# Mutating an antibody Fv against a DUF2218 protein

The target is a DUF2218 domain-containing protein from Actinomycetes.

Target sequence: MTQQSFRQTANVTIDRPARYGKQLASHIGHKVTVDTVDNGWIAHIAGGLGSITPQASTLDLVAEGVDDASLERIKDVLERHLRKFAGELDIKVDWS

Starting Fv, numbered sequentially along each chain: VH: QVQLQESGPGLVAPSQSLSITCTVSGFSLTSYSVNWVRQPPGKGLEWLGMIVVNGSTIYNSALKSRLSISKDNSKSQVFLKMNSLHTDDTARYYCARLDRFGMSYWGQGTTLTVSS VL: DIVLTQSPASLSASVGETVTITCRASGNIDDLLAWYQQKQGKSPQLLVYYADRLADGVPSRFSGSGSGTQYSLKINSLQPEDFGSYYCQHDFVEPFTFGGGTKLEIK

Here is the predicted structure of the unmutated complex.
């Protein structure tokens, strides 16, 4: 599958990852389809998928685009809203 | 340099089918989706559909029953097919590459006239 | 499908004037809105992406703004080369629809 060439992950260190993950998923879910899964949420953005997975001390984001354009849009949507919700927190969103 | 170029039949009779080819260079169809857009004379832009990297397609819902988009990655070509043409399908047809900024690269377009 | 409604459909203005064109979305498109300029007989050209970012080579007299469902393109101090048609488009969820267009004519 060539789809892995349009996949990036950010493991965001943040207080209360489950709380921010739920807030992020809920907000995005007002605009697009968001599936609830066992360990988080999957949002359908720009033809691809944005996965939101809370862990013990990180909120793990995965952007899976159908092309380069899709990948960049998913990253932007996830990062921009998380930064707004975490405004007073000093978070780093580093995609790899 | 990124380039897209449309080629098509120019004139087609009603009820027949349209086939337009978009030939691309300067990028791979395995990395970028291609969109089709048309513009009737004197009117606005209408998004027709797209083919994504893995070959999946999404179509304008009003035209979905008549549209087919396909591609040949090895030939750097994308194909637009439209069945059951009417005179309202007279338009300039464009292909465009969607990238992180938007549809940054457009072909020159090719004119289709549907007329008896 | 998200419908984009542009206002006005046509506009007459003089060189040196400032104009604003609006684009309203039927649903929230999360700033994923682009503006295109099309001069007569030419292919469209990208002006603005992500609502407010200028594409490379676009003069600073163009600016985009907005969020959610309401967006605007502003052209300061119109030049002769700015006359033509302007289209918004979103790429938030498929289909990636265009607005109906705004024709900007010299008065």
């Amino acid at each position: 599958m060539t789809q892995q060439s349009f996949r990036q992950t950010a493991n965001v260190t943040i207080d209360r990852p489950a709380r921010y993950g739920k807030q992020l998923a809920s907000h995005i879910g007002h605009k697009v389809t968001v599936d609830t899964v066992d360990n988080g949420w999957i949002a359908h953005i720009a033809g691809g998928l944005g996965s939101i997975t809370p862990q013990a001390s990180t909120l793990d984001l995965v952007a899976e685009g159908v092309d380069d354009a899709s990948l960049e849009r998913i990253k932007d949507v996830l990062e921009r809203h998380l930064r707004k919700f975490a405004g007073e927190l000093d978070i780093k969103v580093d995609w790899s | 340099q990124v380039q897209l170029q449309e080629s098509g039949p120019g004139l087609v009779a009603p009820s027949q089918s349209l086939s337009i080819t978009c030939t691309v260079s300067g990028f791979s169809l395995t990395s970028y989706s291609v969109n089709w857009v048309r513009q009737p004379p004197g009117k606005g832009l209408e998004w027709l559909g797209m083919i994504v990297v893995n070959g999946s397609t999404i179509y304008n819902s009003a035209l979905k029953s008549r549209l087919s988009i396909s591609k040949d990655n090895s030939k750097s070509q994308v194909f637009l097919k439209m069945n059951s043409l009417h005179t309202d399908d007279t338009a300039r047809y464009y292909c465009a590459r969607l990238d992180r900024f938007g549809m940054s690269y457009w072909g020159q377009g090719t004119t289709l006239t549907v007329s008896s | 499908d998200i419908v984009l409604t542009q206002s006005p459909a046509s506009l007459s203005a003089s060189v040196g004037e400032t104009v604003t064109i609006t684009c309203r979305a039927s649903g929230n498109i999360d700033d994923l809105l682009a503006w295109y300029q099309q001069k007569q007989g030419k292919s469209p050209q990208l002006l603005v992406y992500y609502a407010d970012r200028l594409a490379d080579g676009v003069p600073s007299r163009f600016s985009g703004s907005g969020s959610g469902t309401q967006y605007s393109l502003k052209i300061n101090s119109l030049q002769p080369e700015d006359f033509g048609s302007y289209y918004c488009q979103h790429d938030f969820v498929e289909p990636f629809t265009f607005g109906g267009g705004t024709k900007l004519e010299i008065k």

All structures and mutation effects here come from computational prediction, and none is measured.

## Round 1: VL Ile29 to Val, VL Phe92 to Leu

These mutations are predicted to boost binding greatly over the starting design, and the variant becomes the reference. VL Phe92, in CDR-L3, lies against target Lys31, Val32, Ile45 and Val77. Leucine keeps only Val32 and the backbone hydrogen bond to target Ala46. VH Ser33 gains close contact with target Asp67, while VL position 29 makes no lasting contact either way. Smaller side chains may let the Fv settle better, but neither mutation can be credited alone.

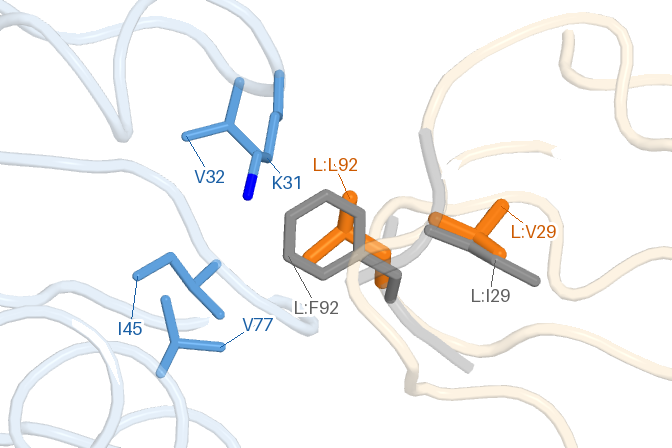
VL Phe92 to Leu and Ile29 to Val with target Lys31, Val32, Ile45 and Val77; old side chains are gray, new ones orange and target residues blue. In every panel, a dashed line is a polar contact in that particular model; the text goes by what most predictions agree on, which may be fewer bonds.

## Round 2: VH Ser31 to Met, VL Leu92 to Glu

The pair is predicted to destabilize the complex severely, and the reference stands. The variant cannot be placed reliably, so explanations rest on the reference contacts. Methionine lacks the hydroxyl of VH Ser31, which hydrogen bonds to target Gln4, and glutamate would bring a charge beside nonpolar target Val32.

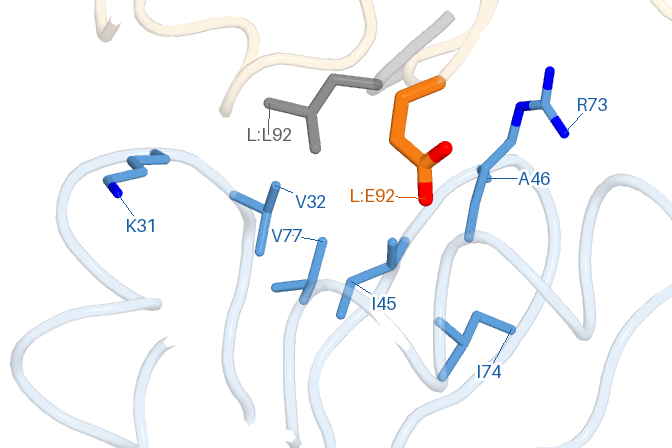
VL Leu92 to Glu, overlaid on the reference pose, near target Lys31, Val32, Ile45 and Ala46.

## Round 3: VL Asp30 to Gly, VL Glu94 to Asn

Predicted binding diminishes sharply, so both are dropped. No dependable pose emerges. VL Asp30, in CDR-L1, forms salt bridges with target Lys31 and Arg80 and a hydrogen bond to His81, and glycine has no side chain for this work. Asparagine may also be too short to preserve the hydrogen bond from VL Glu94 to the backbone of target Gly47.

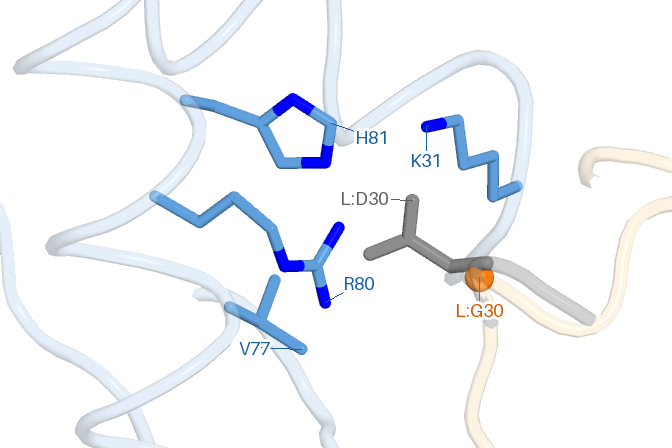
VL Asp30 to Gly, overlaid on the reference pose, with target Lys31, Val77, Arg80 and His81.

## Round 4: VH Ser33 to Asn, VL Tyr50 to Phe

Strong destabilization is predicted, and the reference is unchanged. The binding geometry becomes uncertain. VH Ser33, in CDR-H1, hydrogen bonds to target Asp67 at close quarters, where asparagine may not fit. Phenylalanine retains the ring that VL Tyr50 rests against target Arg73 but loses the hydroxyl.

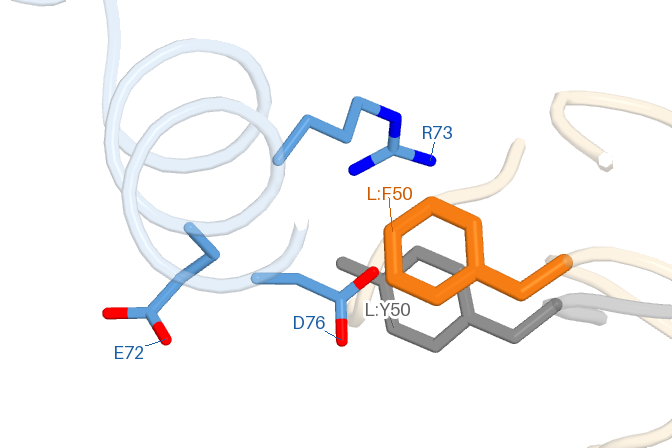
VL Tyr50 to Phe, overlaid on the reference pose, beside target Glu72, Arg73 and Asp76.

## Round 5: VH Ser31 to Thr, VL Leu92 to Asp

This combination is predicted to diminish binding greatly and is set aside. Its placement is unresolved. Threonine still offers a hydroxyl to target Gln4, though with added bulk. As in round 2, an acid beside target Val32 is a plausible problem, but VH Ser31 changes both times too.

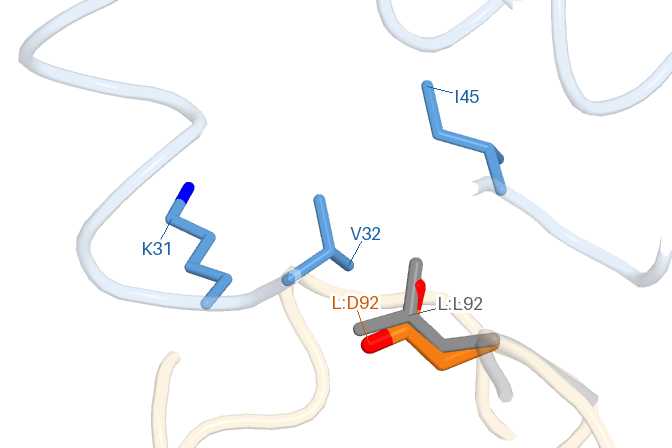
VL Leu92 to Asp, overlaid on the reference pose, near target Lys31, Val32 and Ile45.

## Round 6: VH Val53 to Phe, VH Asp99 to Ser

The complex is predicted to be much less stable, and the reference stays. VH Phe53, in CDR-H2, keeps valine's contacts with target Phe6 and Asp67 and also reaches Gln4 and Val66. VH position 99 loses its backbone hydrogen bond to target Arg73, and serine only grazes Ala69. The wider contact does not yield a net gain; ring bulk or a disturbed CDR-H3 could be responsible.

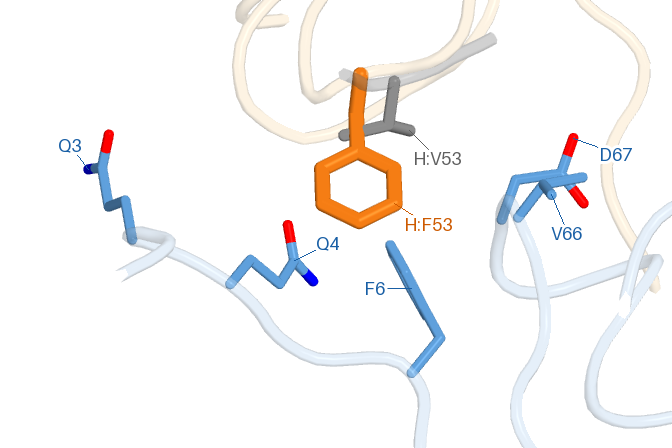
VH Val53 to Phe among target Gln3, Gln4, Phe6, Val66 and Asp67.

## Round 7: VH Ser33 to Ala, VL Val93 to Ser

Together these are predicted to diminish binding steeply, and neither is kept. The model offers no trustworthy arrangement. Alanine removes the hydroxyl that bonds to target Asp67, while serine replaces the nonpolar surface that VL Val93 presents to target Val32.

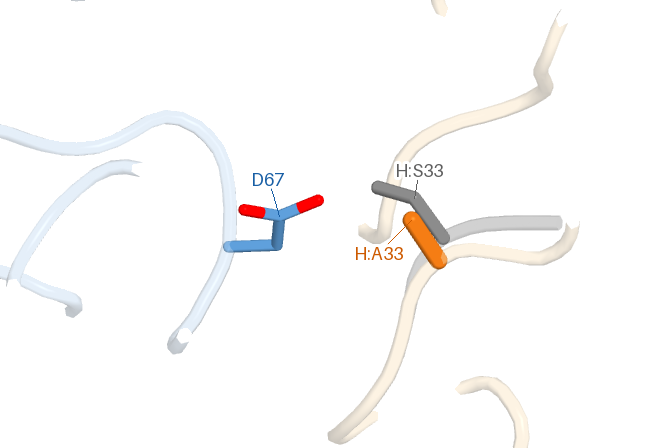
VH Ser33 to Ala beside target Asp67.

## Round 8: VH Thr57 to Ala, VH Ile58 to Thr

These mutations are predicted to stabilize the complex, giving a new reference. Neither CDR-H2 position touches the target consistently, before or after. Elsewhere, the VH Phe101 backbone gains a hydrogen bond to target Arg73 as VH Asp99 loses its own. VH Val53 loses contact with target Asp67, and VH Arg100 loses a salt bridge to target Glu72. The benefit seems indirect, and the contacts do not explain it.

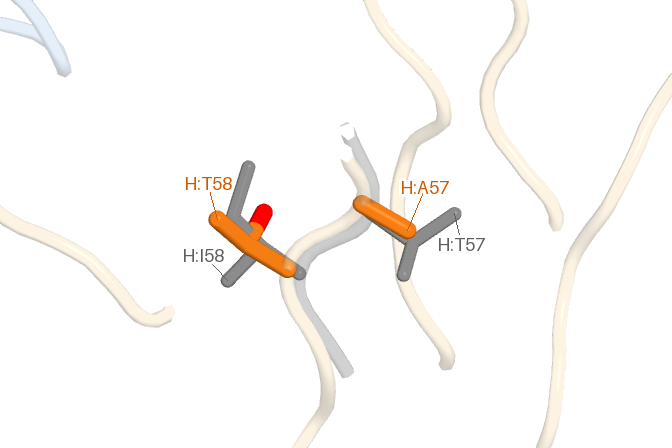
VH Thr57 to Ala and Ile58 to Thr, with no target residue close enough to show.

## Round 9: VL Leu32 to Asp, VL Phe96 to Gln

A large loss of binding is predicted, leaving the round 8 reference in place. The variant has no well-defined pose. VL Leu32 lies along target Arg73, and VL Phe96 touches target Ala46. Aspartate could in principle pair with arginine, but both mutations remove nonpolar surface that probably helps seat the Fv.

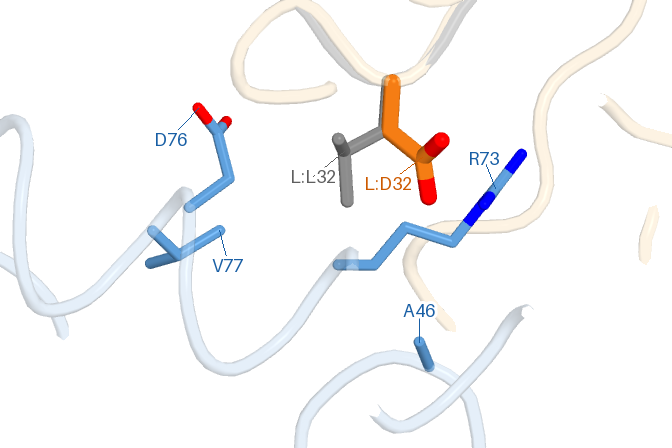
VL Leu32 to Asp, overlaid on the reference pose, with target Ala46, Arg73, Asp76 and Val77.

## Round 10: VH Ser33 to Pro, VL Asp30 to Asn

Both are discarded, as they are predicted to destabilize the complex greatly. Where the Fv sits is unclear. Proline cannot donate a hydrogen bond to target Asp67. Asparagine resembles aspartate in shape but lacks the charge for salt bridges to target Lys31 and Arg80.

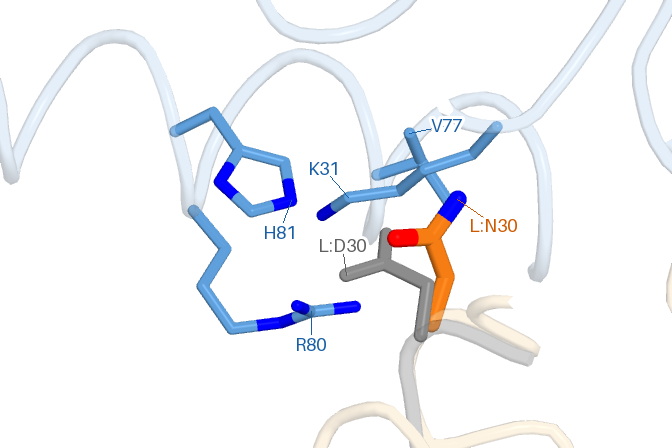
VL Asp30 to Asn, overlaid on the reference pose, facing target Lys31, Val77, Arg80 and His81.

## Round 11: VH Phe101 to Asp, VL Leu92 to Thr

Binding is predicted to diminish markedly, and the reference holds. No convincing complex is modelled. VH Phe101 meets target Arg73 through its backbone, so replacing its ring may act through the shape of CDR-H3. Threonine is shorter and more polar than leucine and may cover target Val32 poorly.

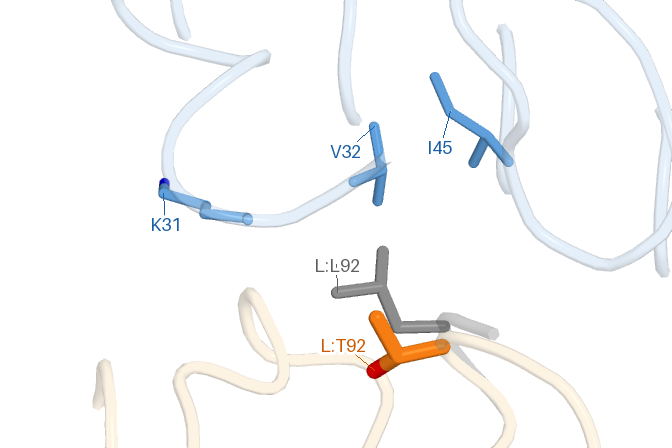
VL Leu92 to Thr, overlaid on the reference pose, near target Lys31, Val32 and Ile45.

## Round 12: VH Asp99 to Gly, VH Arg100 to Leu

This CDR-H3 pair is predicted to destabilize the complex heavily and is not adopted. Its pose is unreliable. VH Asp99 only brushes target Ala69, but glycine could loosen the loop. VH Arg100 touches target Asp68 and bonds to Arg73 through its backbone; leucine removes a positive charge from an acidic stretch of target helix.

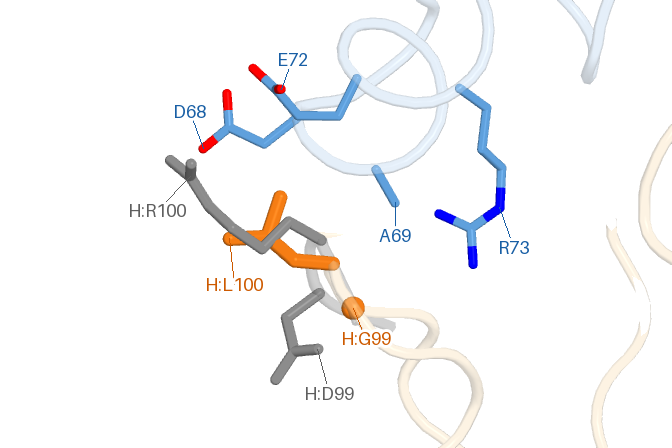
VH Arg100 to Leu and Asp99 to Gly beside target Asp68, Ala69, Glu72 and Arg73.

## Round 13: VH Val52 to Arg, VL Leu92 to Phe

The prediction is for greatly diminished binding, so the reference remains. VH Arg52 touches target Val66, as valine does, but gains no salt bridge. VL Phe92 recovers target Lys31, Ile45 and Val77, yet VH Arg100, VH Phe101 and VL Phe96 lose contacts with target Asp68, Arg73 and Ala46, respectively. This agrees with round 1 in suggesting that leucine suits VL position 92 better, although the arginine could also be responsible.

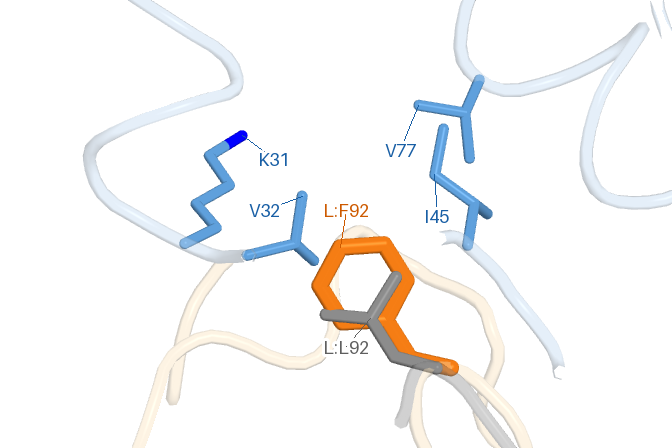
VL Leu92 to Phe with target Lys31, Val32, Ile45 and Val77.

## Round 14: VH Thr30 to Asp, VL Asp30 to Glu

These are predicted to leave the complex far less stable and are not carried forward. The Fv's position is again uncertain. VH Thr30 only skims target Gln4. Glutamate keeps the charge of VL Asp30, but its extra length may misalign it with target Lys31, Arg80 and His81.

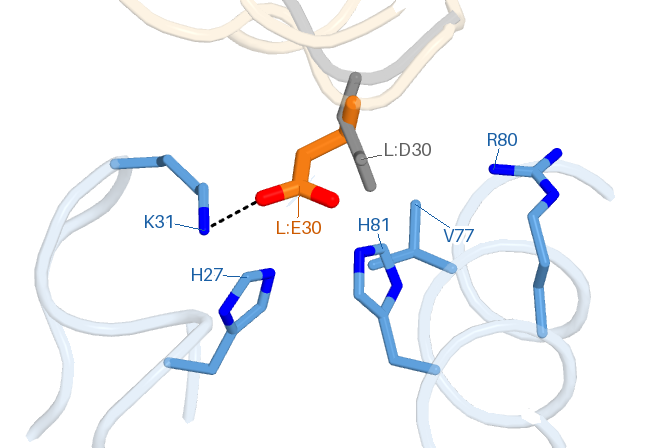
VL Asp30 to Glu, overlaid on or compared with the reference, among target His27, Lys31, Val77, Arg80 and His81.

## Round 15: VH Asp99 to Leu, VL Tyr50 to Asp

Predicted binding diminishes drastically, and the reference is retained. No clear binding mode appears. Aspartate removes the VL Tyr50 ring from target Arg73 and brings negative charge near target Glu72. VH Asp99 has little direct contact to lose, so any effect of leucine may come through loop shape.

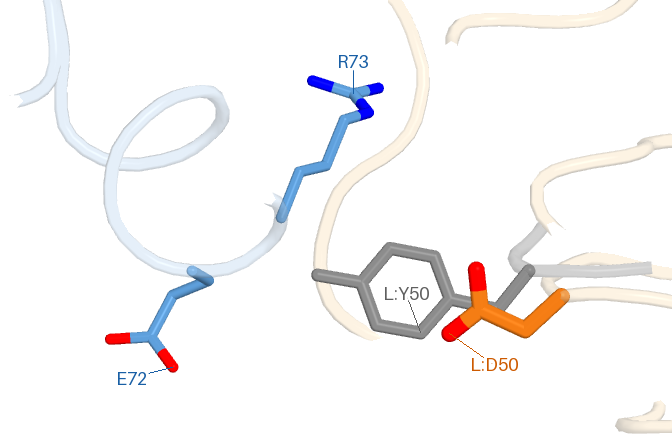
VL Tyr50 to Asp beside target Glu72 and Arg73.

## Round 16: VL Ala55 to Leu, VL Glu94 to Leu

The two mutations are predicted to boost binding, and the variant becomes the reference. VL Glu94 by now scarcely reaches target Gly47, whereas leucine rests against it, plausibly because glycine leaves backbone exposed for nonpolar contact. VL position 55 stays clear of the target. VH Val53 regains target Asp67 and VH Arg100 its salt bridge to target Glu72, while VL Phe96 loses target Ala46. The mutations' separate contributions are unknown.

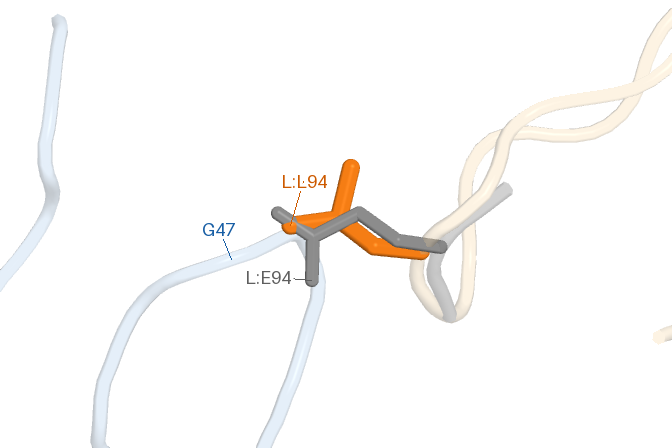
VL Glu94 to Leu beside target Gly47.

## The resulting design

The best design combines rounds 1, 8 and 16. It has a confidently modelled interface and is predicted to bind far better than the start.

Final sequence: VH: QVQLQESGPGLVAPSQSLSITCTVSGFSLTSYSVNWVRQPPGKGLEWLGMIVVNGSATYNSALKSRLSISKDNSKSQVFLKMNSLHTDDTARYYCARLDRFGMSYWGQGTTLTVSS VL: DIVLTQSPASLSASVGETVTITCRASGNVDDLLAWYQQKQGKSPQLLVYYADRLLDGVPSRFSGSGSGTQYSLKINSLQPEDFGSYYCQHDLVLPFTFGGGTKLEIK

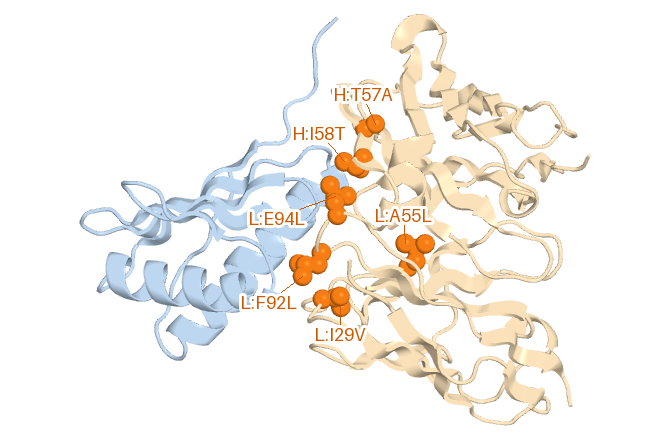
The final complex, with the target pale blue, the Fv pale orange and side chains that differ from the start as orange spheres.

## What the target wants

The predictions favor acids facing the target's basic residues: VL Asp30 at Lys31, Arg80 and His81, VL Asp31 at Arg80, and VL Asp91 at Arg73. VL Leu32 and Tyr50 also flank target Arg73, which hydrogen bonds to the backbone of VH Arg100 and Phe101. The VH Arg100 side chain supplies positive charge for target Asp68 and Glu72.

Small hydroxyl side chains are favored at VH Ser31 and Ser33, facing target Gln4 and Asp67. Moderate aliphatic ones suit the rest: VH Val52, Val53 and Leu98 against target Val66, Phe6 and Ala69, VL Leu92 and Val93 against target Val32, and VL Leu94 against target Gly47.

The predictions argue against altering VL Asp30, VL Tyr50, VH Ser33 or CDR-H3 positions 99 to 101, placing polar or aromatic residues at VL position 92, and adding bulk at VH positions 52 and 53. Because every round pairs two mutations, these preferences remain inferences.